The target is a winged helix-turn-helix DNA-binding protein.

Target sequence: MTDQEILYNAYNDSGVQTNEEVMAMLGWSNDKVRNIKAKLKIRGFIDYTFGSPVKILKPYREVVDTPETFKAQIYREVLEVYMEDFRMQDTFKDRLLVGQEIRMILKCV

Starting binder sequence: SSYPDQLIDLFEQMFEIFEDAKENGVDAEEIFRLLMEMADLVLGDIDAAGDDDNPLHRRIRSYLQRLKPRLIALRNQ

The predicted pose of the binder on its target:
Amino acid sequence: MTDQEILYNAYNDSGVQTNEEVMAMLGWSNDKVRNIKAKLKIRGFIDYTFGSPVKILKPYREVVDTPETFKAQIYREVLEVYMEDFRMQDTFKDRLLVGQEIRMILKCV
Amino acid sequence: SSYPDQLIDLFEQMFEIFEDAKENGVDAEEIFRLLMEMADLVLGDIDAAGDDDNPLHRRIRSYLQRLKPRLIALRNQ
Repeated sequence: MTDQEILYNAYNDSGVQTNEEVMAMLGWSNDKVRNIKAKLKIRGFIDYTFGSPVKILKPYREVVDTPETFKAQIYREVLEVYMEDFRMQDTFKDRLLVGQEIRMILKCV
Repeated sequence: SSYPDQLIDLFEQMFEIFEDAKENGVDAEEIFRLLMEMADLVLGDIDAAGDDDNPLHRRIRSYLQRLKPRLIALRNQ
């Protein structure tokens, strides 16, 4: 789970609001909280202004109540596994083999 | 086709997938980061091999060095 999703879930599921509450809950520095919070705002997941509550604007993940949404989520999870395999290779041939699987998955998402 | 051609074809096909994602309004940032990382890992393999006179290595390096600016330009459109 990425830091952005972890922070989103903290706001959405746990009801924390202040940077201090996030720091206590997640063990993050204030700078990390500010940076990740800003990324969520730029991407349109949250809105906030100084001194006001964080507002959730949209779900972080697509709603998984359709076959297409569920399929896309599964392919993204498989893609993460193959990308880790790609990072572990150290020859052109092995990278090419794993890379071809990555390409085929990318065509599906 | 030859091994360097297959690797170049792989990256061109993934570039087209990224291009299609951008055109259709899909969030392509993950595809961009993935392609940049894959290119850097292959360039790292060439550097680790230390075979600078290998024409196949030079061909792949030259291609990937041109691909990365193409990826950046497309992302910024």

All structures and outcomes here are computed predictions, and none has been checked by experiment.

What happens when Leu34Thr puts a smaller, more polar side chain in the binder's second helix? The calculation strongly favors it over the starting design. Leu34 lies against the target's Leu79, Met83 and Ile102, whereas threonine keeps Met83 and trades the others for Leu106. Nearby, binder Glu30 now reaches target Leu79, and binder Ile31 meets target Leu106 and Val109. The smaller residue may let this stretch of helix settle more closely against the target. This variant becomes the parent, the design on which replacements are made.

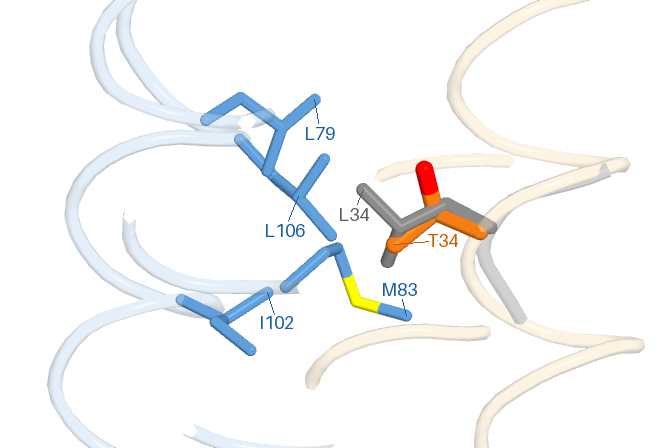
Leu34Thr, with the old binder laid onto the new pose, shows the old side chain in gray, the new one in orange and target Leu79, Met83, Ile102 and Leu106 in blue. The close-ups each come from a single predicted structure, whose polar contacts are dashed; the text counts only contacts that most of the models share.

Does Gln6Leu, in the binder's first helix, change the prediction? It scores about level with the parent and is not kept. Glutamine and leucine both rest on the target's Leu96, so the more hydrophobic side chain finds no new partner.

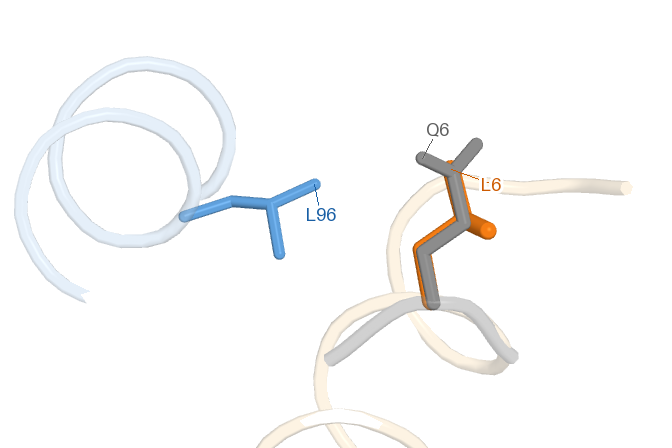
Gln6Leu is shown beside target Leu96.

How does an aromatic ring fare in the second helix, with Met38Phe? By the model, this variant is far less likely to bind than the parent. Met38 sits among the target's Met83, Phe86 and Ile102. With phenylalanine the model cannot place the binder reliably, so there are no new contacts to interpret. A rigid ring may simply not fit a hydrophobic space that accepts flexible methionine.

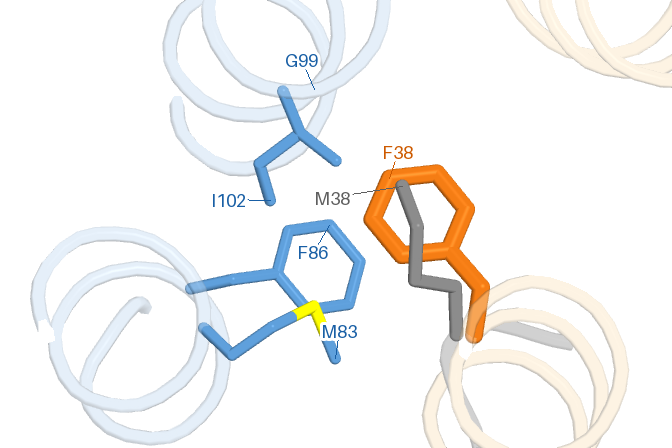
Met38Phe appears with target Met83, Phe86, Gly99 and Ile102.

What does Leu41Ala do, a turn farther along the same helix? It is expected to hurt binding, and the parent keeps its leucine. Leu41 spans the target's Phe86 and Arg87, while alanine reaches only Phe86. Although arginine is charged at its tip, its carbon chain offers a surface for packing, and uncovering that surface probably contributes to the cost.

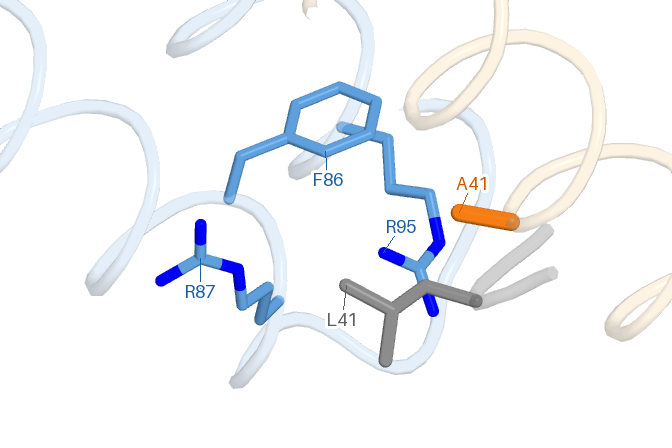
Leu41Ala is drawn with target Phe86, Arg87 and Arg95.

What follows when Glu30Leu removes a charge near the start of the second helix? Binding is predicted to improve. In the parent, Glu30 touches the target's Leu79 but also lies near its Glu80, a like charge. Leucine keeps the Leu79 contact and adds one with target Arg76. Relief of repulsion and added nonpolar packing could both contribute, and this variant does not separate them. The parent now carries Glu30Leu + Leu34Thr.

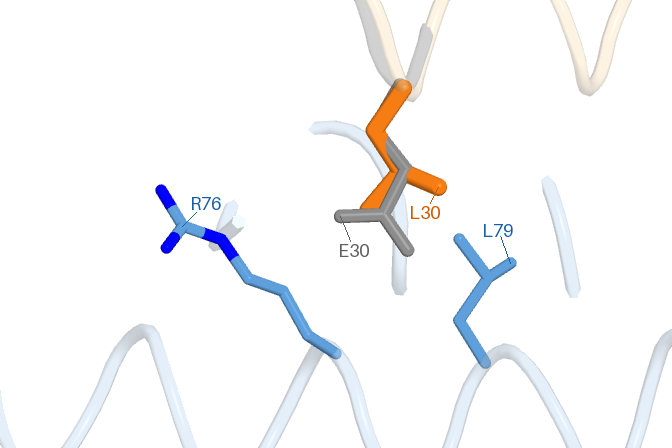
Glu30Leu is shown with target Arg76 and Leu79.

Does it matter if Gly50Asp adds a charge to a binder loop? The calculation is essentially indifferent, so glycine stays. Neither residue makes lasting contact with the target, which may be why the charge has so little effect.

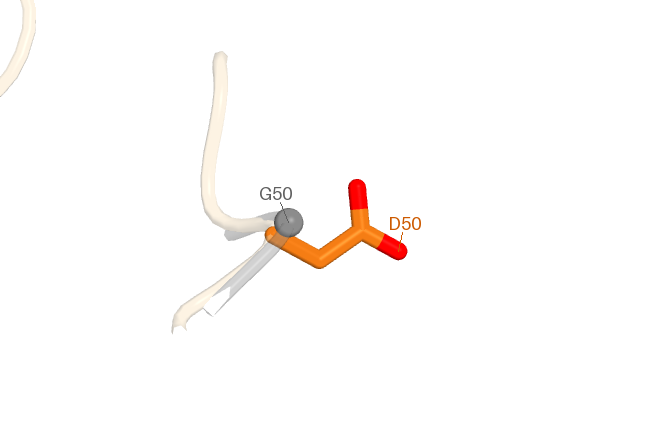
Gly50Asp is shown with no target residue near enough to draw.

How does Gln6Leu fare now that the parent has Leu30? Once again it is neither favored nor disfavored, and it is set aside. Either side chain still touches only the target's Leu96. The agreement between the two backgrounds suggests that glutamine already serves this contact adequately.

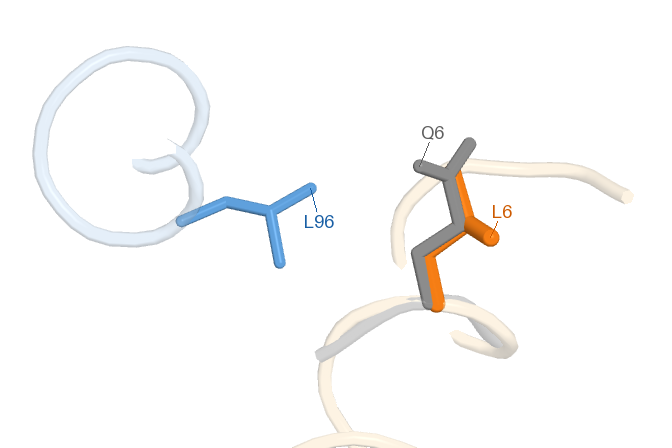
Gln6Leu appears next to target Leu96.

What comes of Leu10Tyr, which places a ring and a hydroxyl in the first helix? The variant scores far below the parent. Like leucine, tyrosine lies along the target's Leu96, Gly99, Gln100 and Arg103, and it even adds a hydrogen bond to the Gly99 backbone. These contacts do not explain the loss. One possibility is that the shallow hollow left by glycine on the target helix suits leucine but accommodates a large ring poorly.

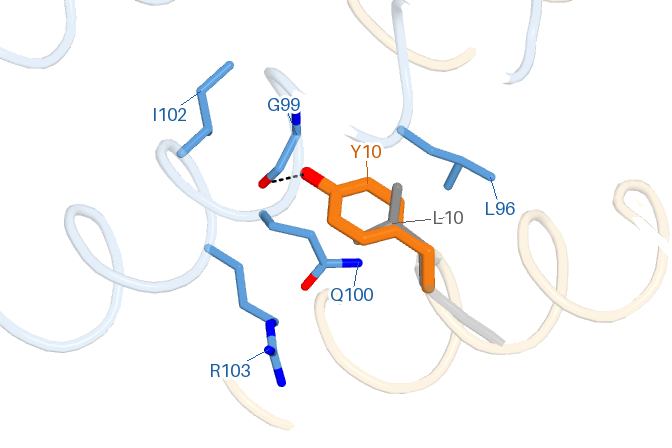
Leu10Tyr is drawn with target Leu96, Gly99, Gln100, Ile102 and Arg103, with the old binder superimposed on the new pose.

And what of Ile17Trp, farther along that binder helix? The calculation strongly disfavors it. Tryptophan retains isoleucine's partners on the target, Arg103, Leu106 and Lys107, but binder Met14 loses target Leu106 and binder Ile31 loses target Val109. The bulky ring seems to keep its own contacts while holding its neighbors away from theirs.

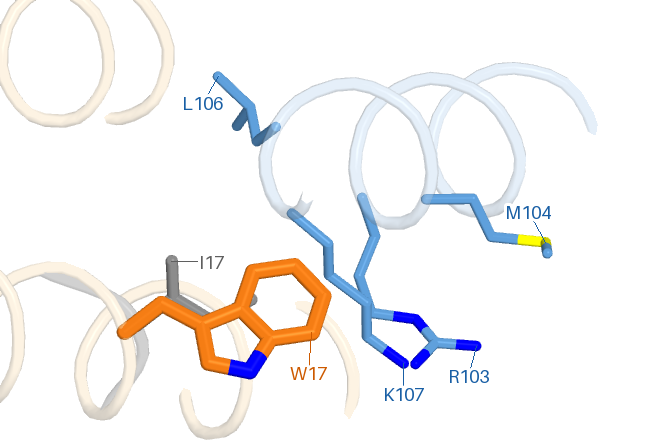
Ile17Trp appears with target Arg103, Met104, Leu106 and Lys107, with the old binder laid onto the new pose.

How does the model respond to Met38Ile, a change of shape at similar size? It finds the variant less likely to bind than the parent. Isoleucine touches the same target residues, Met83, Phe86 and Ile102, so the partners alone give no explanation. Taken with the phenylalanine result, this suggests that the site prefers a flexible, unbranched chain, and that being hydrophobic is not enough.

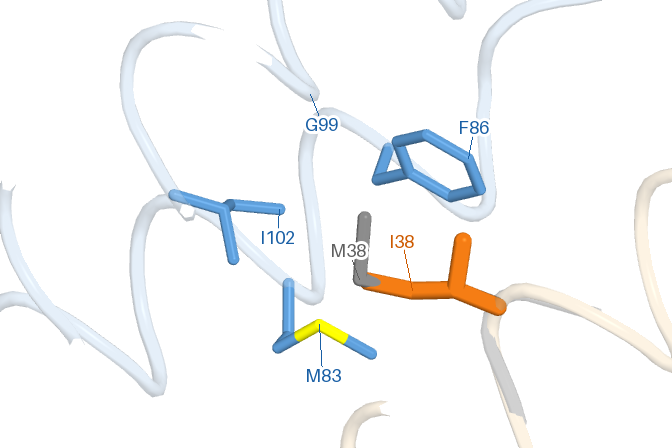
Met38Ile is shown among target Met83, Phe86, Gly99 and Ile102.

What if Leu41Asp brings a negative charge to the second helix? This is predicted to impair binding severely. Aspartate keeps the target's Phe86 but loses its Arg87, forming no salt bridge despite the opposite charges. Elsewhere, binder Tyr3 gains contact with target Leu96 and a hydrogen bond to the backbone of target Phe92, and binder Val42 meets target Phe86, yet these do not compensate. Alanine and aspartate both lack leucine's nonpolar reach, and aspartate probably pays a further price for setting a charge against an aromatic ring.

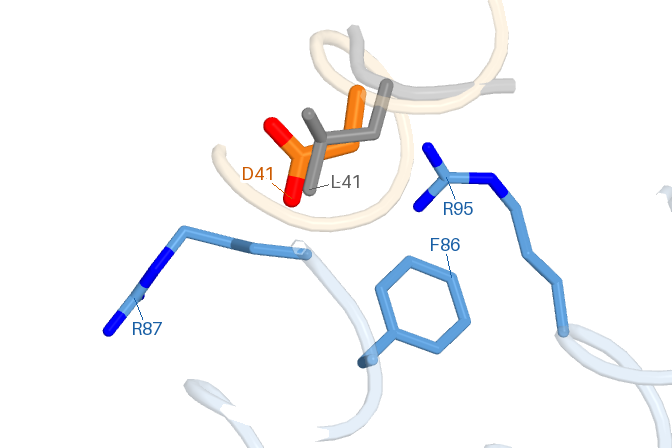
Leu41Asp is drawn beside target Phe86, Arg87 and Arg95.

Does Pro69Ile, in the binder's third helix, make a difference? The prediction hardly moves, and the parent is unchanged. Replacing proline can make a helix more regular, but neither residue here has a consistent partner on the target.

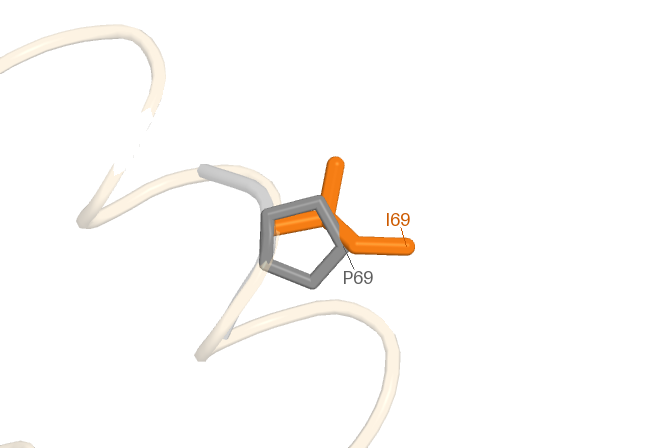
Pro69Ile is shown with the old binder overlaid on the new pose and no target residue close enough to include.

What happens when Thr34Ile keeps the branched shape at this binder position but gives up the hydroxyl? The variant scores below the parent. Isoleucine holds on to the target's Met83, regains its Leu79 and loses its Leu106, partly returning to the starting pattern. Since both leucine and isoleucine trail threonine, small size may be what counts, although a role for the hydroxyl cannot be excluded.

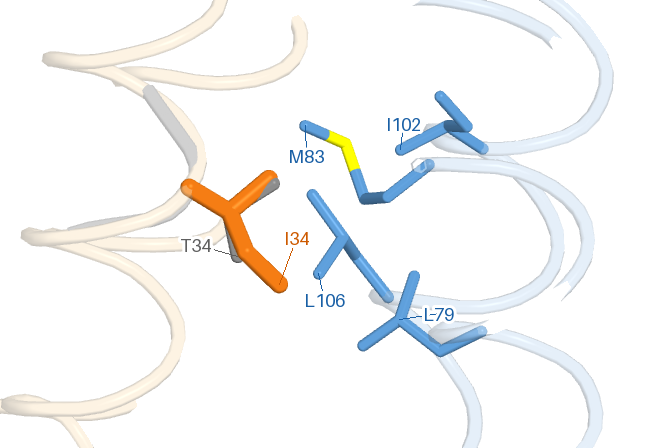
Thr34Ile appears with target Leu79, Met83, Ile102 and Leu106, with the old binder superimposed on the new pose.

How does Asp45Val fare, exchanging charge for a nonpolar group late in the second helix? It is expected to hurt binding greatly. Asp45 lies against the target's Phe92 and Arg95 and forms a salt bridge with the arginine. Valine retains only Phe92. Binder Ile46 and His57 also lose their hold on that ring, though binder Val42 gains target Phe86. The salt bridge may therefore both attract the target and position the surrounding residues.

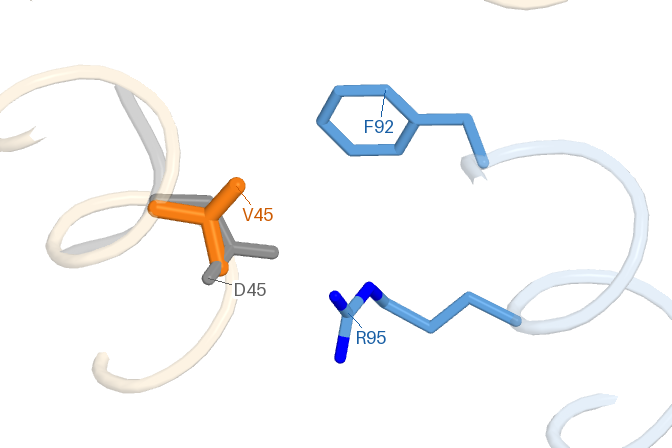
Asp45Val is shown with target Phe92 and Arg95.

What does Ile60Leu do by moving a side-chain branch in the third helix? The calculation favors it, and it joins Glu30Leu + Leu34Thr in the parent. Ile60 has no persistent contact with the target, whereas leucine reaches its Phe92. Binder Pro4 and Leu7 also close in on this ring, and binder Tyr3 gains target Leu96, while binder Val42 lets go of Phe92. Branching farther from the backbone appears to allow a snugger pocket around the ring.

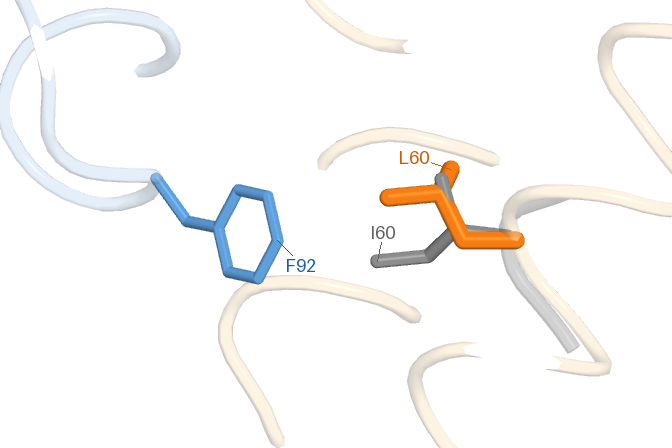
Ile60Leu is drawn next to target Phe92.

What if the same position becomes aromatic, through Leu60Tyr? Binding is predicted to weaken relative to the new parent, so leucine stays. Tyrosine still touches the target's Phe92, but binder Pro4 and Leu7 lose that ring, and Leu7 also loses target Arg95. Binder Val42 returns to Phe92 and binder Tyr3 forms a hydrogen bond to the backbone of target Lys93, without making up the difference. Tyrosine may crowd a pocket that isoleucine leaves incompletely formed.

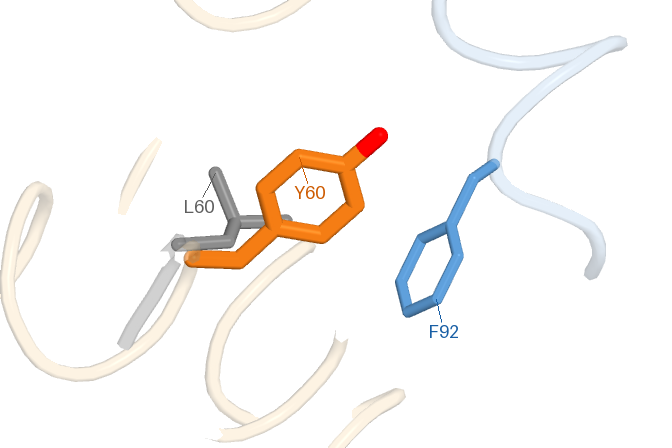
Leu60Tyr appears beside target Phe92.

How does His57Phe, also in the third helix, compare with the parent? The two are about equally likely to bind, by the model, and histidine is retained. Each ring rests on the target's Phe92, suggesting that either can supply this wall of the pocket.

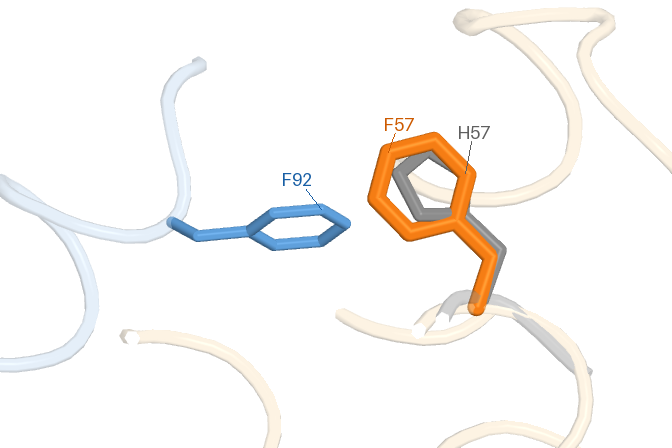
His57Phe is shown with target Phe92.

The best design overall carries Glu30Leu + Leu34Thr + Ile60Leu. It scores far above the starting design, and its interface is predicted with confidence.

Final binder sequence: SSYPDQLIDLFEQMFEIFEDAKENGVDAELIFRTLMEMADLVLGDIDAAGDDDNPLHRRLRSYLQRLKPRLIALRNQ

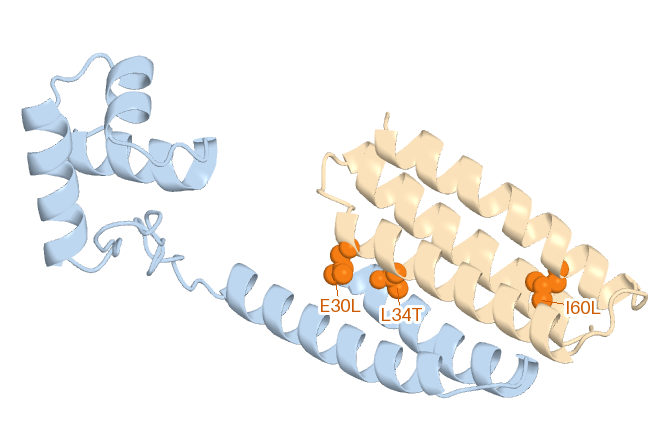
The whole final complex is shown with the target in pale blue, the binder in pale orange and the side chains from Glu30Leu + Leu34Thr + Ile60Leu as orange spheres.

For this target, the predictions favor a mostly hydrophobic interface of closely fitted side chains. Along the binder's second helix, they prefer leucine to a negative charge at position 30, near target Leu79 and Glu80, and small threonine at 34, against target Met83 and Leu106. Binder position 38 does best with flexible methionine among target Met83, Phe86 and Ile102, and position 41 with leucine across target Phe86 and Arg87. Charge is favored where it has a partner, as binder Asp45 does in target Arg95. Binder Glu37 pairs similarly with target Arg87, though no variant tests its value.

On the binder's first helix, the model prefers medium-sized aliphatic residues at 10 and 17, lying along the target helix from Leu96 to Lys107. All three binder helices gather around target Phe92, where binder position 60 favors leucine and 57 accepts histidine or phenylalanine. The replacements tried at binder positions 6, 50 and 69 matter little. The predictions argue against large rings at binder positions 10, 17, 38 and 60, larger aliphatic residues at 34, branching at 38, a short or acidic residue at 41, and loss of the salt bridge at 45.